# Editing a minibinder against a YtkA-like domain

The starting design is an 86-residue minibinder that sits on its target using two strands and a helix. The target is a YtkA-like domain-containing protein from Alphaproteobacteria. All structures and binding outcomes here come from computation, and none has been measured.

Target: MELDLSTTRPSSFKKFIVSVNSSLTPIAINKIHSWEIRVKTPDGRPVNDATITIIGGMPMHQHGMPTAPRVTKNLGQGRYLLEGMKFSMTGWWELIVQIDAGSFQDNVTFNLMLR

Starting design: MELEELLRKAIKRLKKIAKKDKGVRVRLKSYPGEKGMKYSLIVEAVEASKKSIKEAEKINNEIQARVKKEKDKEKVGKLIERFLKE

Backbone model:
Amino acid sequence: MELDLSTTRPSSFKKFIVSVNSSLTPIAINKIHSWEIRVKTPDGRPVNDATITIIGGMPMHQHGMPTAPRVTKNLGQGRYLLEGMKFSMTGWWELIVQIDAGSFQDNVTFNLMLR
Amino acid sequence: MELEELLRKAIKRLKKIAKKDKGVRVRLKSYPGEKGMKYSLIVEAVEASKKSIKEAEKINNEIQARVKKEKDKEKVGKLIERFLKE
């Protein structure tokens, strides 16, 4: 079982290419911050009509995030501002991204290893 | 169709696809949230054949549409967990 730590991944049904970027580099524990999520079609066109929801947690500890991050702004060019990110401890986190755009419903999971 | 019957049939179909195509995996993830447990049925099909991706997507759409209408999310999560184990 190998963790894919990529920050750009195709979605499960291949409807989108999704990228994530943290405003904190490196991510500090217990510091609220924002992420940018970018959604494109596989051929590179930005997806500007996405509804994005997030579930985060630690698989090894059954912890959820201490906050409820949500998309607060559509930045254009397929970019979305996700506010309210906060990680309460070091270790492996999953970020499950659900995407509803046009007539498609898709998902993608990102892994983070926080130190 | 009733929630339990729909979920049983749909998850059985997903599991059959996953047996035939190793690029399809079906998992239930749950994490605590502000208002109780949050559940997400995750269908991973990126490495699957085009046919399997289309089939899995169709089934997932049926599940998600029905689940969206259900107020009792804990019941949904428990049913999915049960049928995944069967």

The binder's first strand lies against the target's sheet, with K29 reaching target E94 and I96, and Y31 covering target I55 and its neighbours. The second strand makes backbone hydrogen bonds to target S12, in a loop. Beside it, target F13 is surrounded by binder V43 and A45 from that strand, and I53, E57 and N60 from the second helix.

Each variant is built on the current lead, the best design so far, and compared with it.

## 1. V43I

Binder V43, on the second strand, hydrogen-bonds through its backbone to target S12 and rests against F13. Does V43I leave predicted binding intact?

Yes, predicted binding is essentially untouched. Isoleucine keeps both contacts, probably because it is another branched, strand-friendly hydrophobe. The starting design stays the lead.

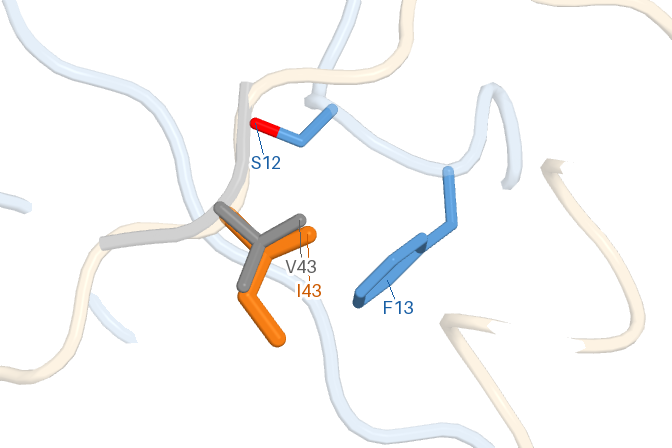
V43I beside target S12 and F13, with the old side chain in gray, the new one in orange and target residues in blue. Throughout, dashed lines are the polar contacts of just the one model drawn; a bond that most other predictions lack is treated as absent in the text.

## 2. S40E/E57D

Binder S40, on the second strand, hydrogen-bonds to target Q98. E57, on the helix, touches target F13 and forms a salt bridge with K15. Is S40E/E57D expected to make the binder stickier?

No, predicted binding is about the same. The pose shifts, but E40 keeps the hydrogen bond and adds contact with target I55, while D57 keeps the salt bridge. Both seem able to do the old jobs.

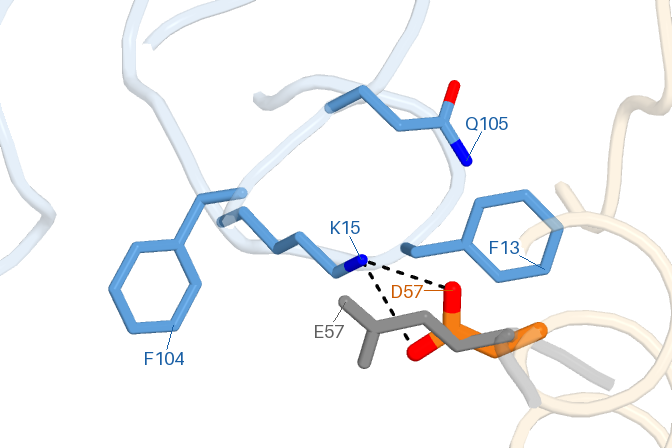
E57D with target F13, K15, F104 and Q105.

## 3. V43H

Binder V43 again offers its backbone to target S12 and its side chain to F13. Would passing over V43H mean missing a better predicted binder?

No, binding is predicted to decline. Histidine retains both contacts, though binder A45 loses its hydrogen bond to target S12. A polar ring may suit the space beside F13 less well than valine or isoleucine.

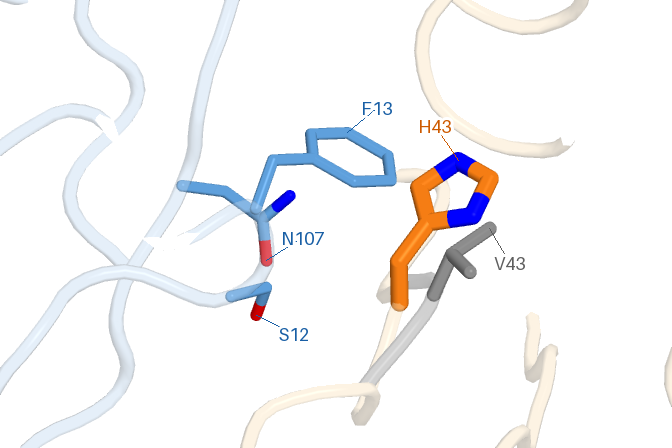
V43H with target S12, F13 and N107.

## 4. N61H

Binder N61, on the helix, only grazes target Q105. Is N61H predicted to bind less well than the current lead?

No, comparable binding is predicted. Histidine lies against target Q105 and hydrogen-bonds to it, while binder A45 loses its bond to target S12. The gain and loss may offset each other.

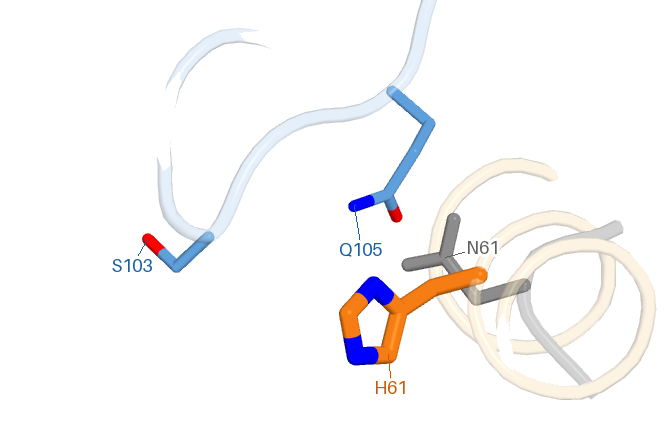
N61H near target S103 and Q105.

## 5. A45S

Binder A45, on the second strand, touches target F13 and makes a backbone hydrogen bond to S12. What verdict does A45S earn?

Neutral, with predicted binding flat. Serine hardly reaches the target, and binder V43 and V46 also lose their hydrogen bonds to target S12. The contacts don't explain why this costs so little.

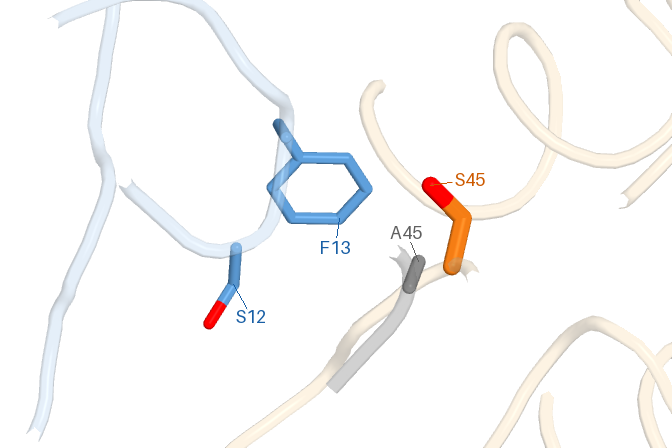
A45S beside target S12 and F13.

## 6. N60Y

Binder N60 sits on the helix against target F13. Does predicted binding survive N60Y?

Yes, and it is predicted to improve. Tyrosine also meets F13, and its broad ring probably makes a better partner for phenylalanine than a small polar amide does.

The first strand's contacts change too. Binder R25 and R27 replace K29 as salt-bridge partners of target E94, K29 gains target I55, and Y31 leaves target G56 and G57. N60Y is carried forward in the new lead.

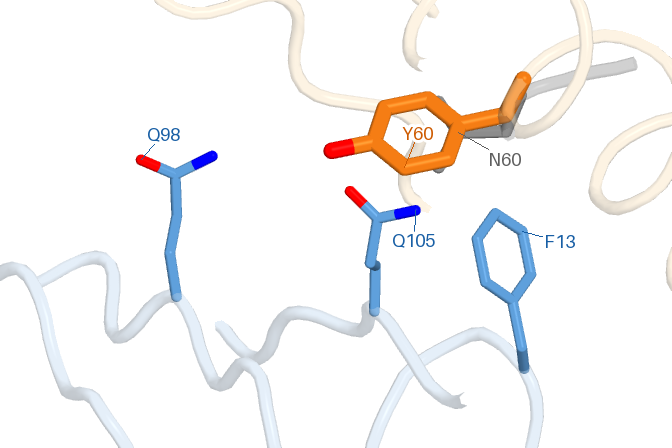
N60Y with target F13, Q98 and Q105.

## 7. S40Y/V46P

Binder S40 hydrogen-bonds to target Q98, and V46, in the loop after the second strand, makes a backbone hydrogen bond to target K14. Is S40Y/V46P expected to make the binder stickier?

No, it is predicted to be far less sticky. Y40 trades the Q98 bond for contact with target T53 and I55. P46 keeps its bond, but neighbouring A45 loses packing against target S12. The lost polar contact or proline's rigidity could be responsible.

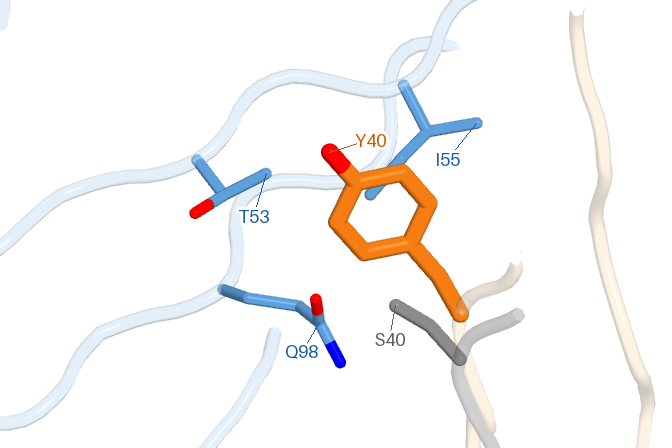
S40Y with target T53, I55 and Q98.

## 8. Y31L/E44L

Binder Y31, on the first strand, rests on target I55, while E44, on the second, hydrogen-bonds to target T109. Would skipping Y31L/E44L cost us a better predicted binder?

No, predicted binding falls sharply, and the variant cannot be placed on the target with confidence. Leucine offers neither an aromatic ring nor a side-chain hydrogen bond, but which loss matters is unclear.

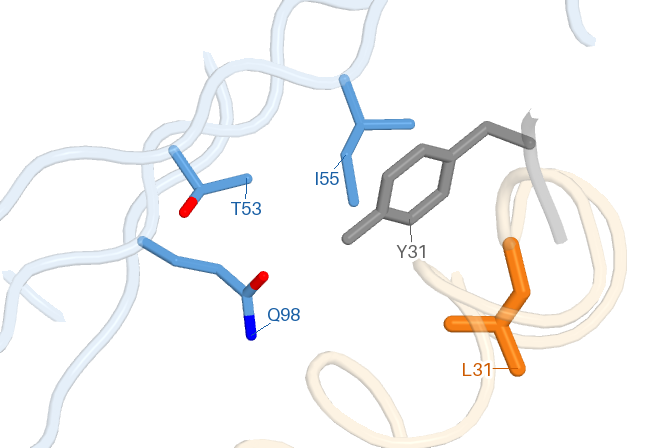
Y31L with target T53, I55 and Q98, the variant laid onto the earlier design's pose.

## 9. I53M/Y60F

On the helix, binder I53 touches target F13 and K14, and Y60 touches F13. Is I53M/Y60F expected to bind less well than the current lead?

No, it is expected to bind comparably. M53 keeps both contacts, and F60 stays on F13 while reaching target Q105. This suggests that the ring at position 60 matters more than its hydroxyl.

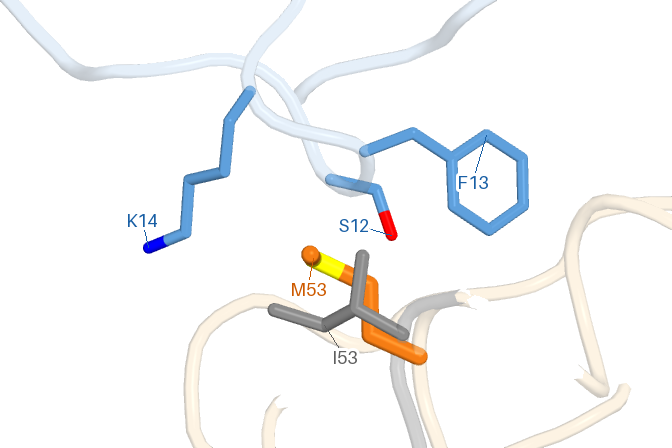
I53M with target S12, F13 and K14.

## 10. E57L/K68L

Binder E57 lies against target F13 and pairs with K15. Further along the helix, K68 just brushes target D100 and Q105. What is the verdict on E57L/K68L?

Strongly unfavourable, as predicted binding drops steeply. L57 touches target F13 and K15 but cannot form a salt bridge, and L68 remains peripheral. Binder R25 also loses target E94. The missing charge at 57 is a plausible cause, though this pair doesn't isolate it.

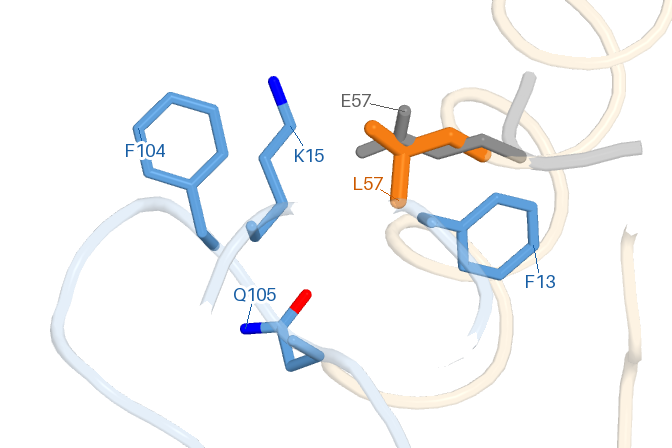
E57L with target F13, K15, F104 and Q105.

## 11. K29P

Binder K29, on the first strand, lies across target I55 and I96. Does K29P leave predicted binding intact?

Yes, the prediction hardly moves. Proline keeps only I96, and binder R25 loses its salt bridge, but binder Y31 spreads onto target G56, G57 and M58. That may compensate, even though proline usually fits strands poorly.

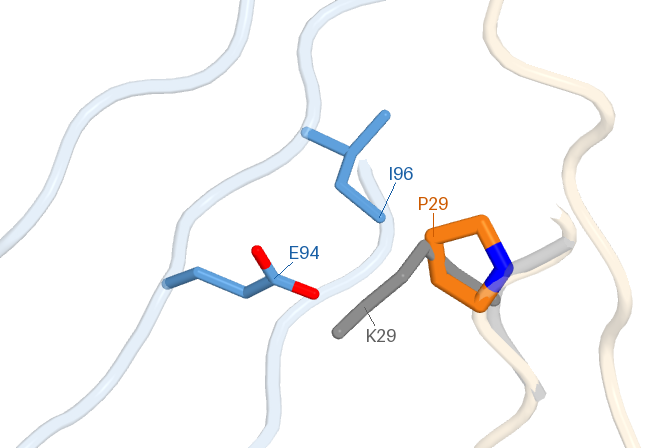
K29P with target E94 and I96, the old binder laid onto the new pose.

## 12. K29N/Y60F

Binder K29 contacts target I55 and I96, and Y60 contacts target F13. Is K29N/Y60F expected to be stickier?

No, the prediction is for a less sticky binder. F60 holds F13, while N29 keeps only I96. Binder R25 loses target E94, and I42 loses target Q98. Y60F was tolerated alongside I53M, which casts some suspicion on asparagine. Yet proline gave up I55 without a penalty, so that loss alone is no explanation.

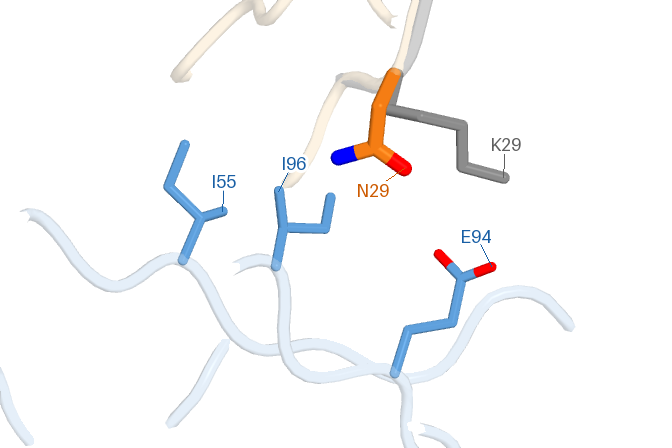
K29N with target I55, E94 and I96, the old binder laid onto the new pose.

## 13. Y31D/Q64R

Binder Y31 covers target I55, and Q64, on the helix, leans on target Q105. Would leaving out Y31D/Q64R mean overlooking a better predicted binder?

No, predicted binding declines. R64 keeps Q105 and adds a salt bridge to target D100, but D31 scarcely reaches I55, and binder S40 loses its bond to target Q98. Putting a small acid beside a hydrophobic residue may cost more than the new bridge returns.

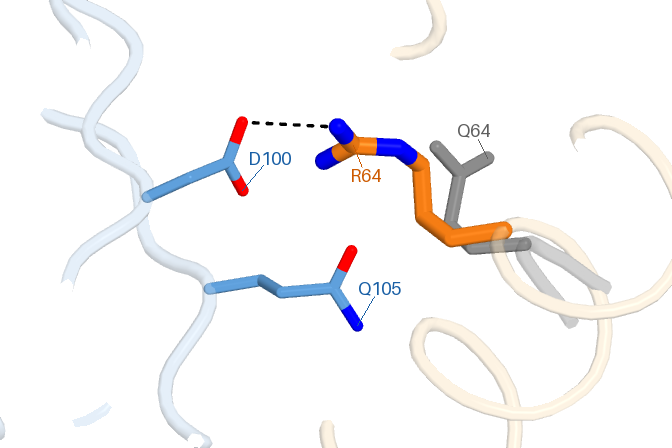
Q64R with target D100 and Q105.

## 14. V43H/Y60W

Binder V43 and Y60 both touch target F13, and V43's backbone now hydrogen-bonds to target S12 and N107. Is V43H/Y60W predicted to bind less well than the current lead?

Yes, it is predicted to bind much more weakly. H43 loses the N107 bond, and W60 extends to target Q105 and D106. The pose shifts, and binder K29 replaces both arginines at target E94. V43H was already unfavourable alone, and two larger rings may crowd F13, but tryptophan's share is unknown.

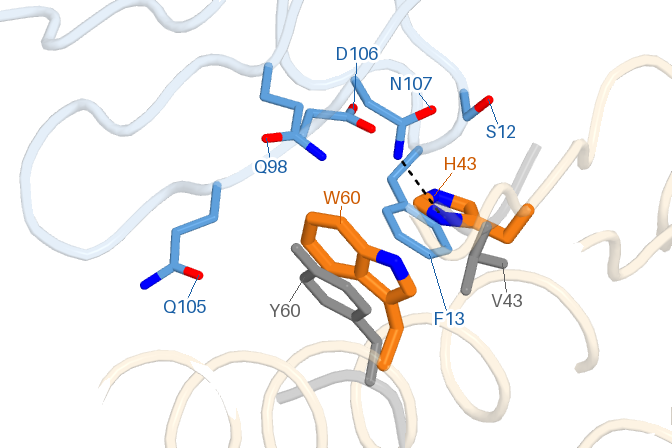
V43H/Y60W with target S12, F13, Q98, Q105, D106 and N107.

## 15. A45G

Binder A45 nestles against target S12 and hydrogen-bonds to it through the backbone. What verdict does A45G get?

Very unfavourable, with a large predicted fall in binding. Glycine only skims target S12 and K14, and binder R25, K29 and I42 each lose a contact. Serine also withdrew from S12 without a penalty in the starting design, so glycine's flexibility may be the added problem, loosening the strand.

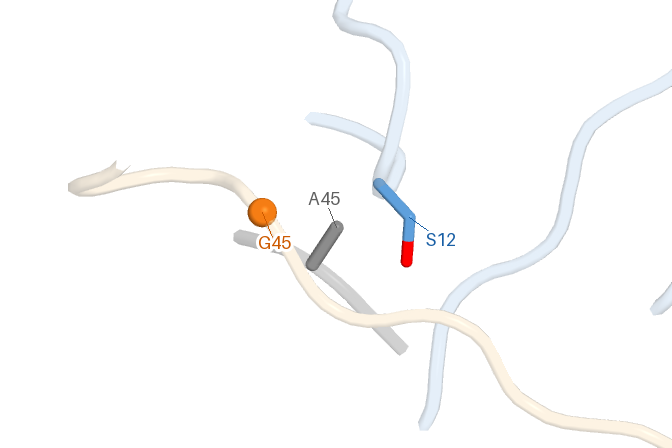
A45G beside target S12.

## 16. Y31W/I42L

Binder Y31 rests on target I55, and I42, on the second strand, sits against target I96 and Q98. Does Y31W/I42L preserve predicted binding?

No, it is predicted to impair binding severely. W31 still touches I55, while L42 keeps I96 and swaps Q98 for target N107. Binder R25 loses target E94, and K29 loses I55. These modest changes don't account for so large a drop, though side-chain shape may matter here.

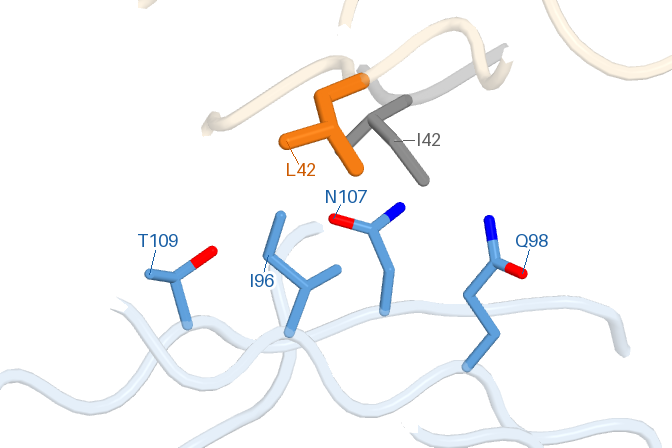
I42L with target I96, Q98, N107 and T109.

## 17. E57K

Binder E57 touches target F13 and balances the positive charge of K15. Is E57K expected to make the binder stickier?

No, it is predicted to be much less sticky. Lysine still touches both residues but puts a positive charge close to K15. The pose shifts, and both binder arginines leave target E94. Repulsion replacing attraction is the likely reason, consistent with aspartate being tolerated here and the leucine variant faring badly.

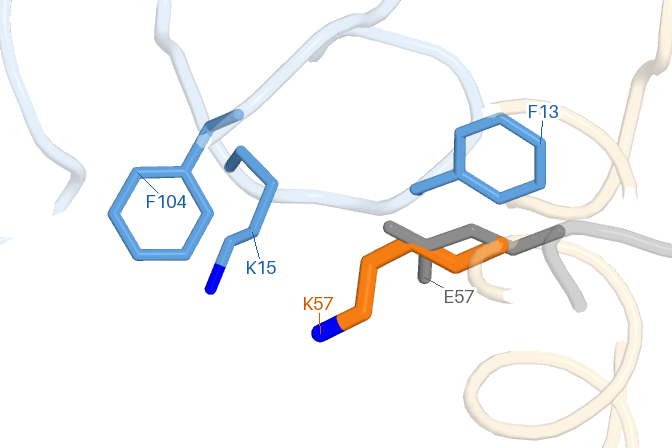
E57K with target F13, K15 and F104.

## 18. E44D/A45M

Binder E44 hydrogen-bonds to target T109, and A45 meets target S12 through both packing and a backbone hydrogen bond. Would dropping E44D/A45M mean missing a better predicted binder?

Yes, it is predicted to bind better. D44 keeps the T109 bond, while M45 holds S12 and also reaches target F13. Binder R27 gains a hydrogen bond to target T109, I42 reaches target N107, and Y60 reaches target Q105. Methionine may fill space beside F13 while the shorter acid draws the strand closer, but neither edit is tested alone. Both are carried forward.

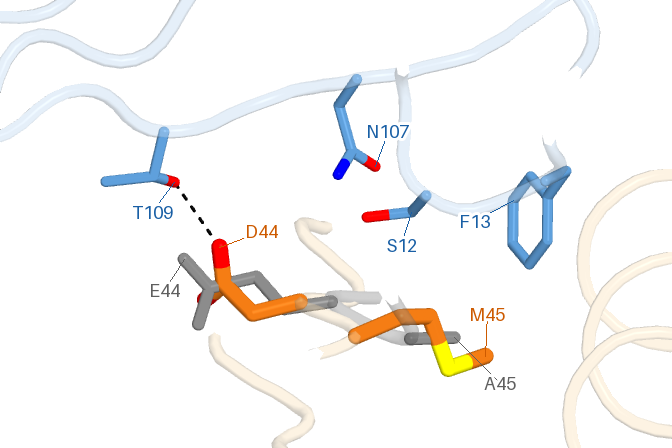
E44D/A45M with target S12, F13, N107 and T109.

## The best design overall

The best design carries E44D/A45M/N60Y. It is predicted to bind far better than the starting design, with a confidently modelled interface.

Final design: MELEELLRKAIKRLKKIAKKDKGVRVRLKSYPGEKGMKYSLIVDMVEASKKSIKEAEKIYNEIQARVKKEKDKEKVGKLIERFLKE

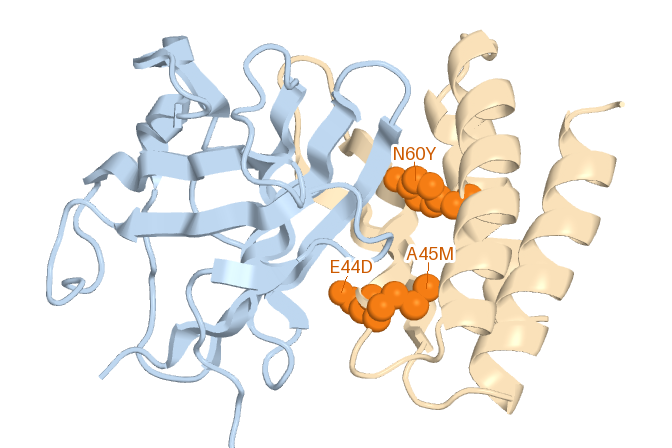
The final complex, with the target in pale blue, the binder in pale orange and side chains that differ from the start as orange spheres.

## What this target wants

The predictions favor a largely hydrophobic cradle around target F13. It uses a branched side chain at binder position 43, isoleucine or methionine at 53, and tyrosine or perhaps phenylalanine at 60. Methionine at 45 joins it in the best design, paired with aspartate at 44. The backbone at 43 and 45 hydrogen-bonds to target S12.

Around that core, they favor an acid at binder 57 facing target K15, and hydrogen-bonding side chains at 40 and 44 for target Q98 and T109. On the sheet, the best design keeps binder Y31 on target I55, I42 on target I96, and R25 and R27 paired with target E94. Every variant replacing Y31 is predicted to bind worse, though each carries a second edit.

The clearest things to avoid, by these predictions, are lysine at binder 57, glycine at 45 and histidine at 43. Extra contacts near target D100 and Q105 do not by themselves promise better predicted binding.